# A minibinder for a bacterial HXTX phosphoesterase

A tryptophan on a strand near the end of the chain is the largest side chain at this site, which also offers histidines and several positive charges. The target is a bacterial phosphoesterase HXTX domain-containing protein, and the binder is a 66-residue miniprotein. Every structure and binding effect here, however plausible, is computed rather than measured.

Target sequence: MNNSDTTFAPLILTLKLDAESFAFFDALRRKHFPAERNFLSAHVTLFHNLPGSRREQIETDLNHLCRRHKSFPLLFSRWRFLGRGSAIEIESAELDSLRNELKNKWNDWLTAQDRQKFKPHITVQNKVAPEAARRLFEELSANWTSRDGAGIGIELWHYLNGPWKLAGEFAFE

Starting binder: MSEEEETEEMEERYQRLQELKQERALKRGKAFIKELKKNGLPNEEEVEDVRDEYLYDLDEDYDPFQ

Here is the predicted structure of the unmutated complex.
Amino acid sequence: MNNSDTTFAPLILTLKLDAESFAFFDALRRKHFPAERNFLSAHVTLFHNLPGSRREQIETDLNHLCRRHKSFPLLFSRWRFLGRGSAIEIESAELDSLRNELKNKWNDWLTAQDRQKFKPHITVQNKVAPEAARRLFEELSANWTSRDGAGIGIELWHYLNGPWKLAGEFAFE
Amino acid sequence: MSEEEETEEMEERYQRLQELKQERALKRGKAFIKELKKNGLPNEEEVEDVRDEYLYDLDEDYDPFQ
């Protein structure tokens, strides 16, 4: 069995939500994501696959970035059907700008997935039968009124082929 | 070969492997969408979102005992 060195494991970047928003969407995820398949808390992925060997530079860039930003508003606007689940879409000009700045800085390191159009979201259900997913999606959508939240920082994780291990936290001012 | 060159080569190999995994996931996603369309799921607006979801499937499908 080959064990990967965590130091070089790929990195994932997520937006840190204000505590109320996190608690709300994490509760939805715990309720609707199949428990036997649910290894993660609610999260907003910014980059899925950054090179672990570049961790020092990434941390330096994040420190510089986060010192220049204050917490900013998010709008949890509408539900997105995923085929086997649902995610809440996030609208935020500040988030889009921040993500684009990092995309431009890290462009040579990005995979095709991370170069695609940025559509920030929180998945609350996946891995269920499509008919059940459609029913929940319709229920969530019918009862949804846009909800305000805030981005308060960035979290960096090592991807360990399923589980994520926290590598760093970077608060906005 | 320097340590810097060895690190860059390792990163390139890992990135290529991840791209292959994503290509396989995309093929499975296309097959899944075709099957869903037989049952009227998803609608046409949702097809892109369902396809994009399969780009992330490997990260959330972790099971160390299978």

Substitutions are always in the binder. Each candidate is built on, and compared with, the incumbent, the best design so far.

## The first helix and the loops

Does the N39K candidate show enhanced predicted affinity over the starting design? Yes, enhanced. The start has no reliable placement on the target, whereas K39, in the first helix, forms a salt bridge with target E131. The new positive charge may help anchor the helix. This candidate becomes the incumbent.

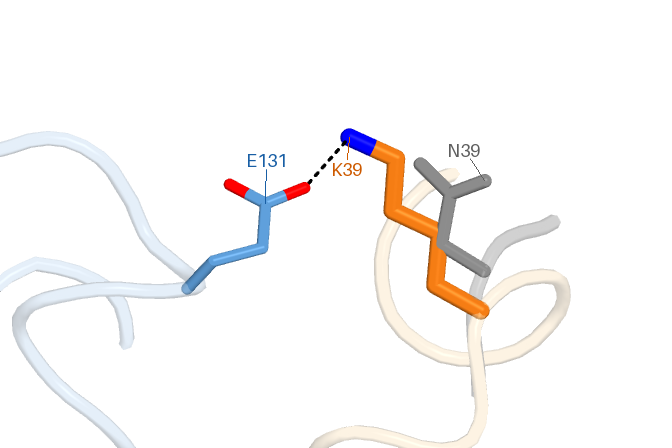
N39K beside target E131, with the old side chain gray, the new one orange and target residues blue. These views use one predicted model apiece and draw its polar contacts as dashes; the text goes by what most predictions agree on, which may be fewer bonds.

Compare the Y14D, L41V, D63F candidate with the incumbent: which is predicted to bind more tightly? The incumbent, by far. Y14 rested against target P10 and N49, loop residue L41 lay against target P130 and R134, and D63 only grazed target K127. The candidate cannot be placed reliably, perhaps because two contacting side chains shrink at once.

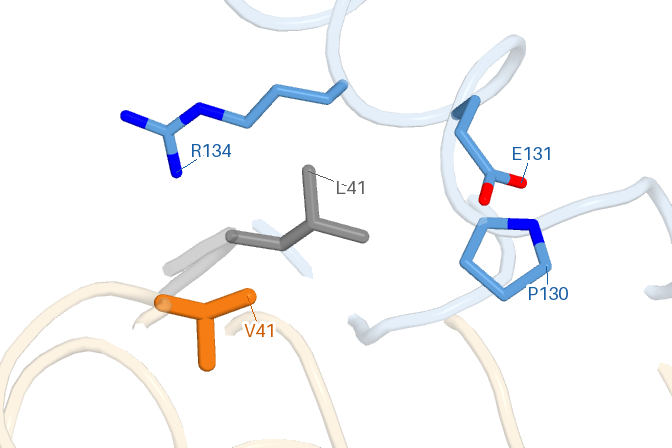
L41V laid onto the earlier pose, with target P130, E131 and R134.

Suppose someone swaps in Q18P, F32L and Y56W. Would that be a predicted upgrade? No, a downgrade. F32 covered target G83, R84 and P130, but leucine reaches only R84. P18 meets target T111, though proline tends to disrupt helices, and W56 gains a hydrogen bond to target Q116. The binder shifts, and its E53 loses a hydrogen bond to target N126.

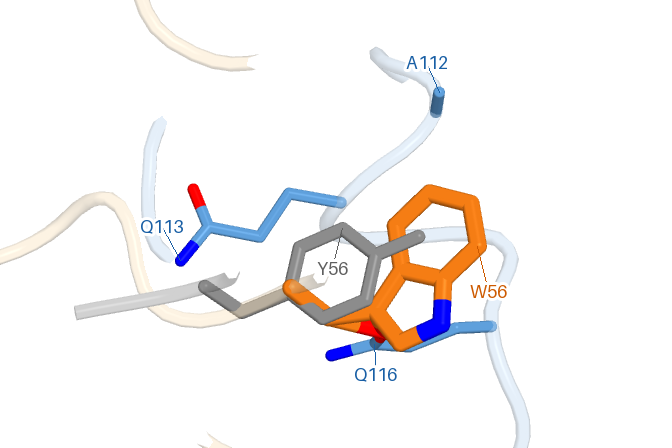
Y56W with target A112, Q113 and Q116.

## Along the second helix

After Y54R, how well is this binder expected to bind? Probably far less well than before. Y54, in the second helix, had no lasting target contact, so contacts do not explain why the candidate finds no dependable pose. The tyrosine may support the binder's own fold.

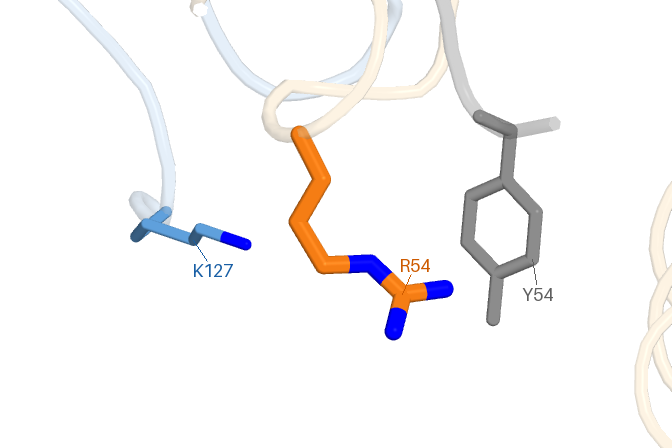
Y54R laid onto the earlier pose, with target K127.

Does the L36F, E60V, D61M candidate enhance predicted binding? No, it greatly reduces it. L36 sat against target P130, while E60 and D61 only brushed the region around target L40. No reliable pose remains. Crowding by phenylalanine is one possibility, but the three effects cannot be separated.

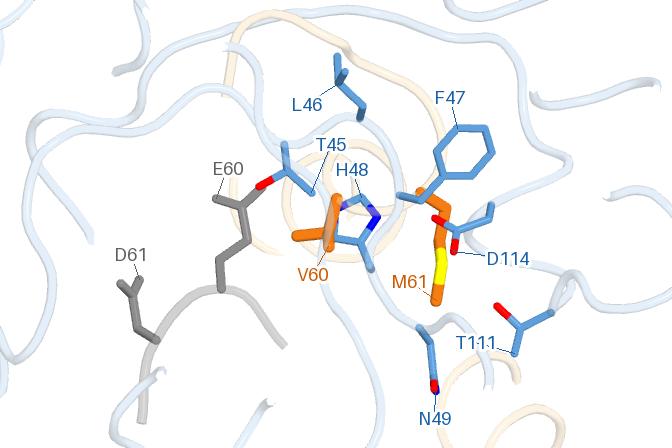
D61M and E60V laid onto the earlier pose, with target T45, H48, N49 and neighbors.

Good or bad for predicted binding: Y56D? Very bad. Y56 leaned against target Q113 and Q116, with a backbone hydrogen bond to Q113, and the candidate has no trustworthy placement. In this incumbent, a small charged side chain apparently cannot replace the ring.

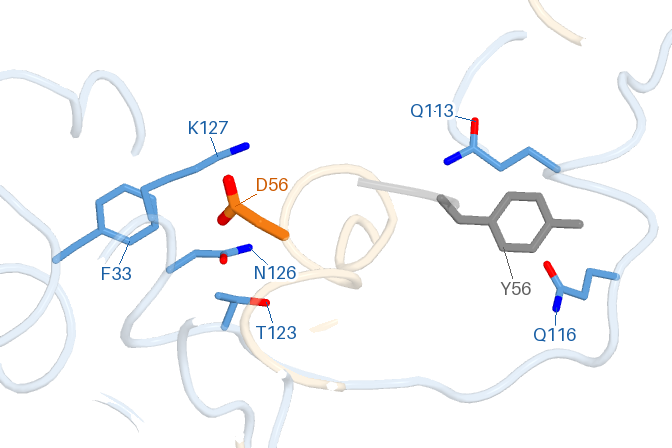
Y56D laid onto the earlier pose, with target Q113, Q116, N126 and neighbors.

Does the E8L, D59I candidate show enhanced predicted affinity? No, comparable. Position 8 skims target R54 either way. D59 grazed target H48 and W164, and I59 is just as loose beside target H48, Q113 and Y159. Binder Y56 also loses its backbone hydrogen bond. Neither substitution is kept.

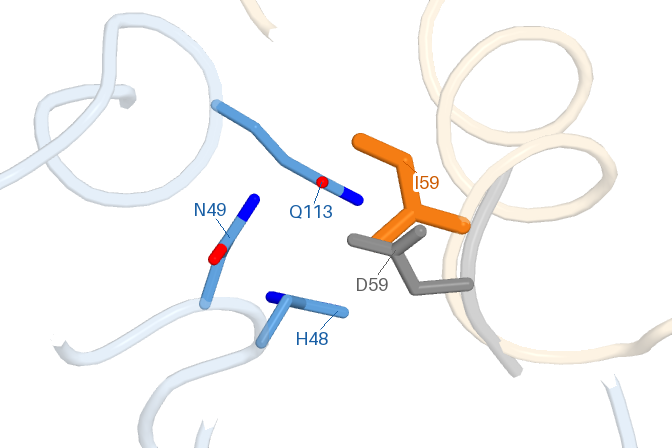
D59I with target H48, N49 and Q113.

Between the E60L candidate and the incumbent, which is predicted to bind more tightly? Neither; they look equivalent. Glutamate brushed target L40, H43 and T123, whereas leucine settles against target I12, H48, Y159 and W164. This largely nonpolar patch should suit leucine, yet the extra contact brings no evident gain, and E60 stays.

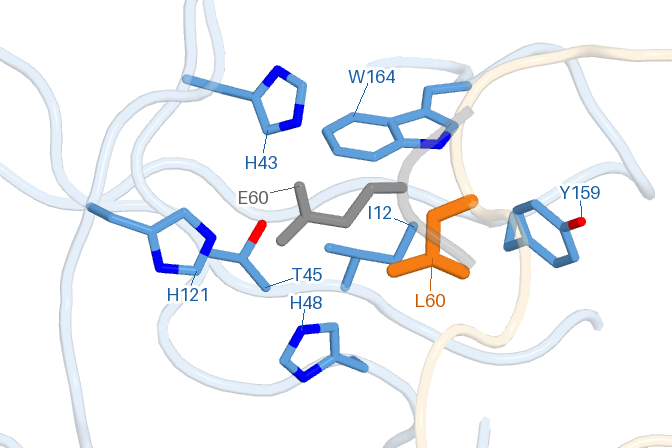
E60L with target I12, H48, Y159, W164 and neighbors.

## The connecting loop and both helices

Suppose P42L and D59I go in together. Would that be a predicted upgrade? Yes, an upgrade. Loop residue P42 only skimmed target F81, but leucine rests against its ring. I59 now sits firmly against target H48 and Y159. Both put nonpolar side chains beside aromatic ones. Since D59I gave no gain alongside E8L, L42 or the pairing may be responsible. Both are carried forward.

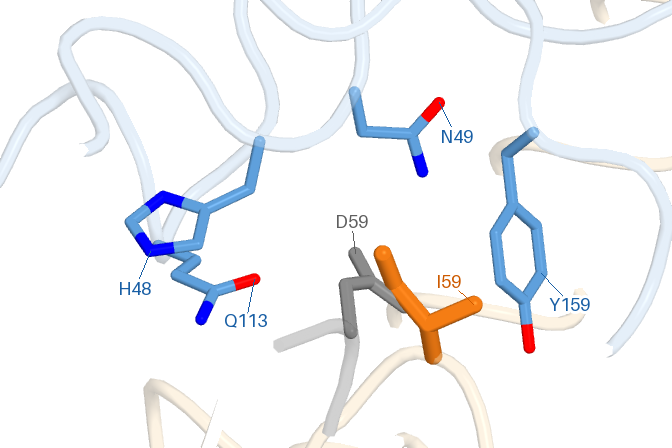
D59I with target H48, N49, Q113 and Y159.

After F32Y, V50E and L58S, how well is the binder expected to bind? Probably far less well. F32 and V50 lay against the target loop around G83, while L58 had no steady partner. All three become more polar, and no dependable pose survives. Burying a hydroxyl or a charge against that loop could be costly.

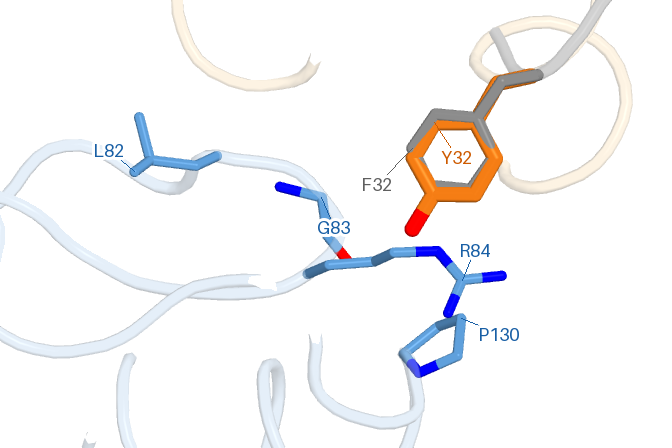
F32Y with target L82, G83, R84 and P130.

Does the M10P, E53Q, Y56D candidate enhance predicted binding? Yes, greatly, and it becomes the incumbent. P10 meets target M1, where the binder's methionine had no steady contact. Q53 stays against target L82 but gives up glutamate's hydrogen bond to target N126. D56 replaces the tyrosine's ring contacts with hydrogen bonds to target H48 and Q113. Binder Q15 and Q22 also gain hydrogen bonds, to target N49 and Q113 respectively.

Y56D alone was very damaging earlier, so its effect seems to depend on the surrounding sequence. One possibility is that removing the nearby charge at position 53 makes aspartate easier to accommodate, but no single substitution can take the credit.

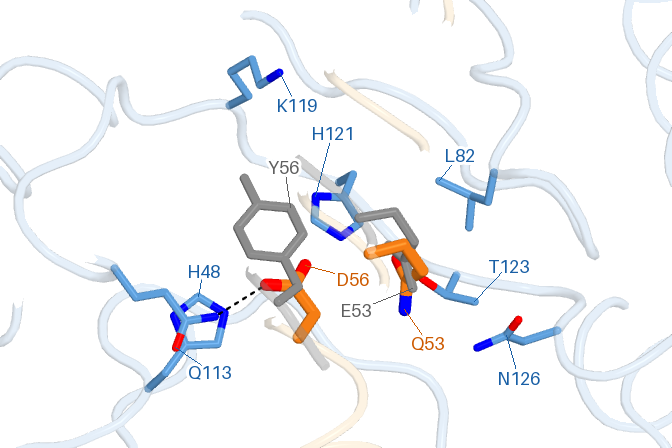
Y56D and E53Q with target H48, L82, Q113, N126 and neighbors.

Good or bad for predicted binding: D49N? Neither. D49, in the second helix, forms salt bridges with target R80 and K119 but lies near the negative target E89. Asparagine keeps contact with R80 and hydrogen-bonds to K119. Lost attraction and relieved repulsion may cancel. D49 stays.

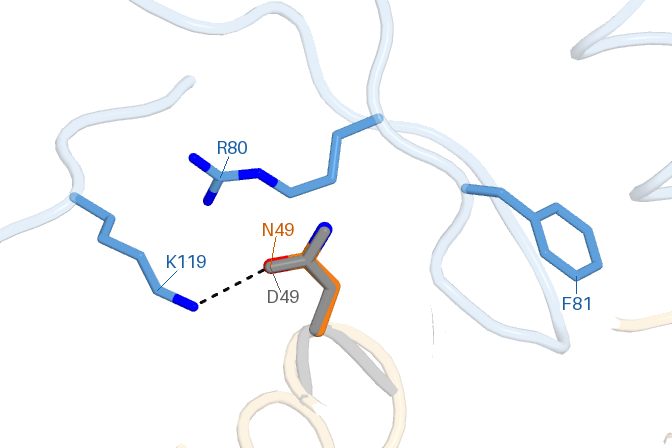
D49N with target R80, F81 and K119.

Does the L55V candidate show enhanced predicted affinity? No, sharply diminished. Both side chains touch target Q113, so the local contact explains little. Farther away, binder E11 loses its hold on target P51, G52 and S53, although Y14 and Q22 gain hydrogen bonds. Valine is shorter and less suited to helices, and may alter how the two helices sit.

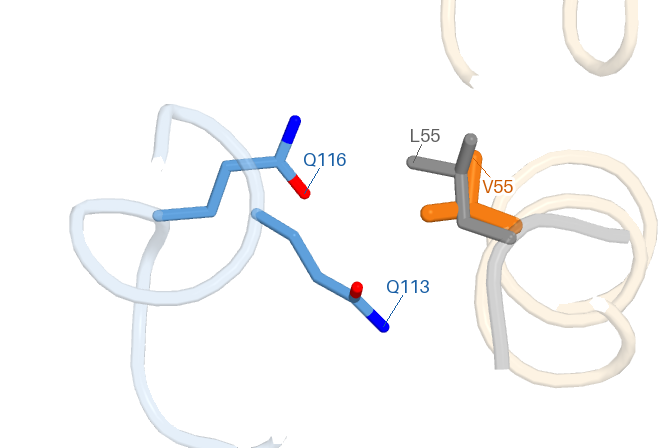
L55V with target Q113 and Q116.

## Across the binding face

Compare the F32M, L42F, E60F candidate with the incumbent: which is predicted to bind more tightly? The incumbent, by a wide margin. F42 spreads from target F81 onto L82 and G83, and F60 leaves target L40 for I12, H48 and Y159. However, M32 no longer reaches target P130, nor does binder L41, and the salt bridge from K39 to target E131 breaks. The new rings may gain contact at the expense of existing anchors.

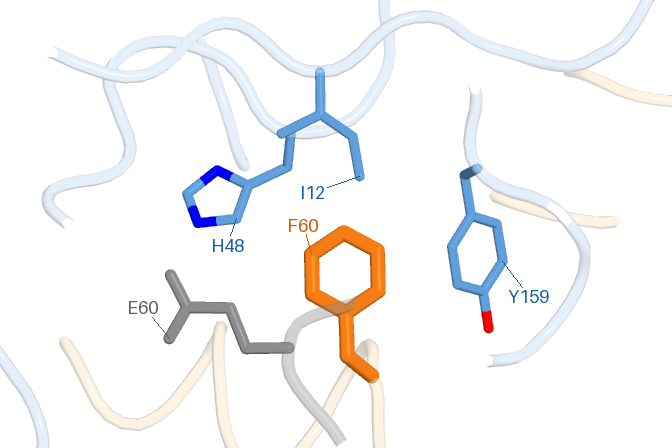
E60F with target I12, H48 and Y159, the old binder laid onto the new pose.

Would swapping in F32L and D49N be a predicted upgrade? No, a downgrade. N49 again trades salt bridges for a hydrogen bond, L32 again misses target G83 and P130, and binder E11 loses its contacts around target G52. Because D49N alone made little difference, the loss probably comes from removing the broad ring of F32.

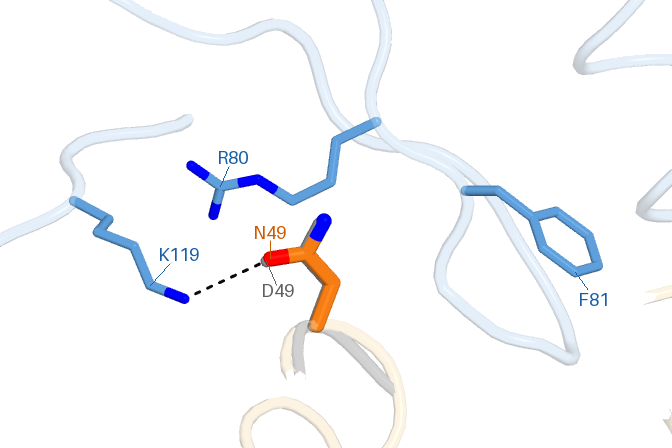
D49N with target R80, F81 and K119.

After Y14K, N43T and Q66R, how well is the binder expected to bind? Probably less well than before. Y14 rested against target P10, whereas lysine only grazes target F8. Position 43 still skims target R134, and position 66 still has no steady partner. Binder E11 and Q15 lose hydrogen bonds, suggesting that the tyrosine helps seat the first helix, though its effect is not isolated.

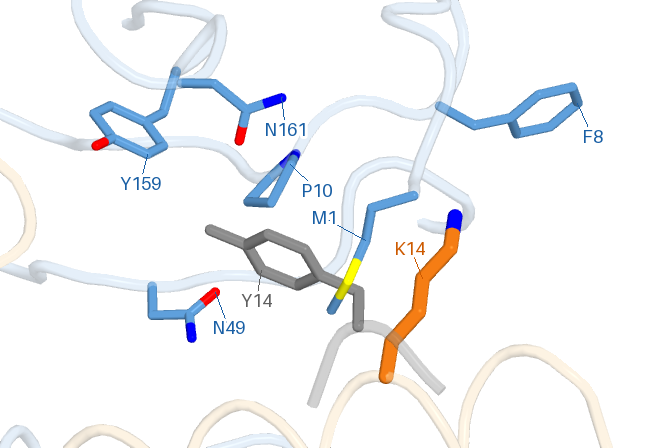
Y14K with target F8, P10, N49 and neighbors.

Does E60Q enhance predicted binding? No, it greatly reduces it. E60 lay against target L40, but glutamine finds no lasting contact. Binder Q15 and Q22 lose their hydrogen bonds, and I59 leaves target W164. Leucine was tolerated here in an earlier incumbent, so charge is not always required, and the contacts only partly explain the loss.

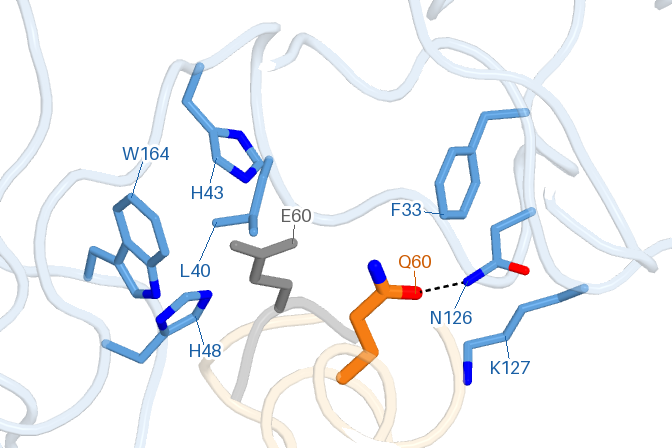
E60Q with target L40, H43, K127, W164 and neighbors.

## The whole interface

The best design combines M10P, N39K, P42L, E53Q, Y56D and D59I. It has a well-defined modelled interface and is predicted to bind far better than the start.

Final binder: MSEEEETEEPEERYQRLQELKQERALKRGKAFIKELKKKGLLNEEEVEDVRDQYLDDLIEDYDPFQ

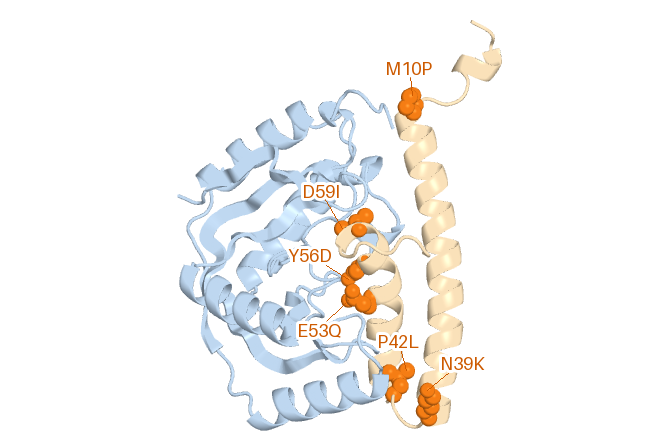
The final complex, with the target pale blue, the binder pale orange and side chains that differ from the start as orange spheres.

The predictions favor nonpolar side chains at several anchors: phenylalanine at binder position 32 over target G83, R84 and P130, leucines at 36 and 41 by target P130, leucine at 42 against target F81, and isoleucine at 59 among target I12, H48, Y159 and W164. Y14, V50 and L55 also appear worth keeping.

Around these, they favor a positive charge at binder position 39 facing target E131, and acids at 46, 48, 52, 57 and 61 facing the target's arginines and lysines, although most of those acids are untested. Position 49 accepts an acid or an amide. Binder E11, Q15, Q22 and D56 supply hydrogen bonds, with D56 favored only alongside its companion substitutions.

The predictions argue against shrinking F32 or L55, against arginine at 54 or glutamine at 60, and against adding bulk that displaces established contacts.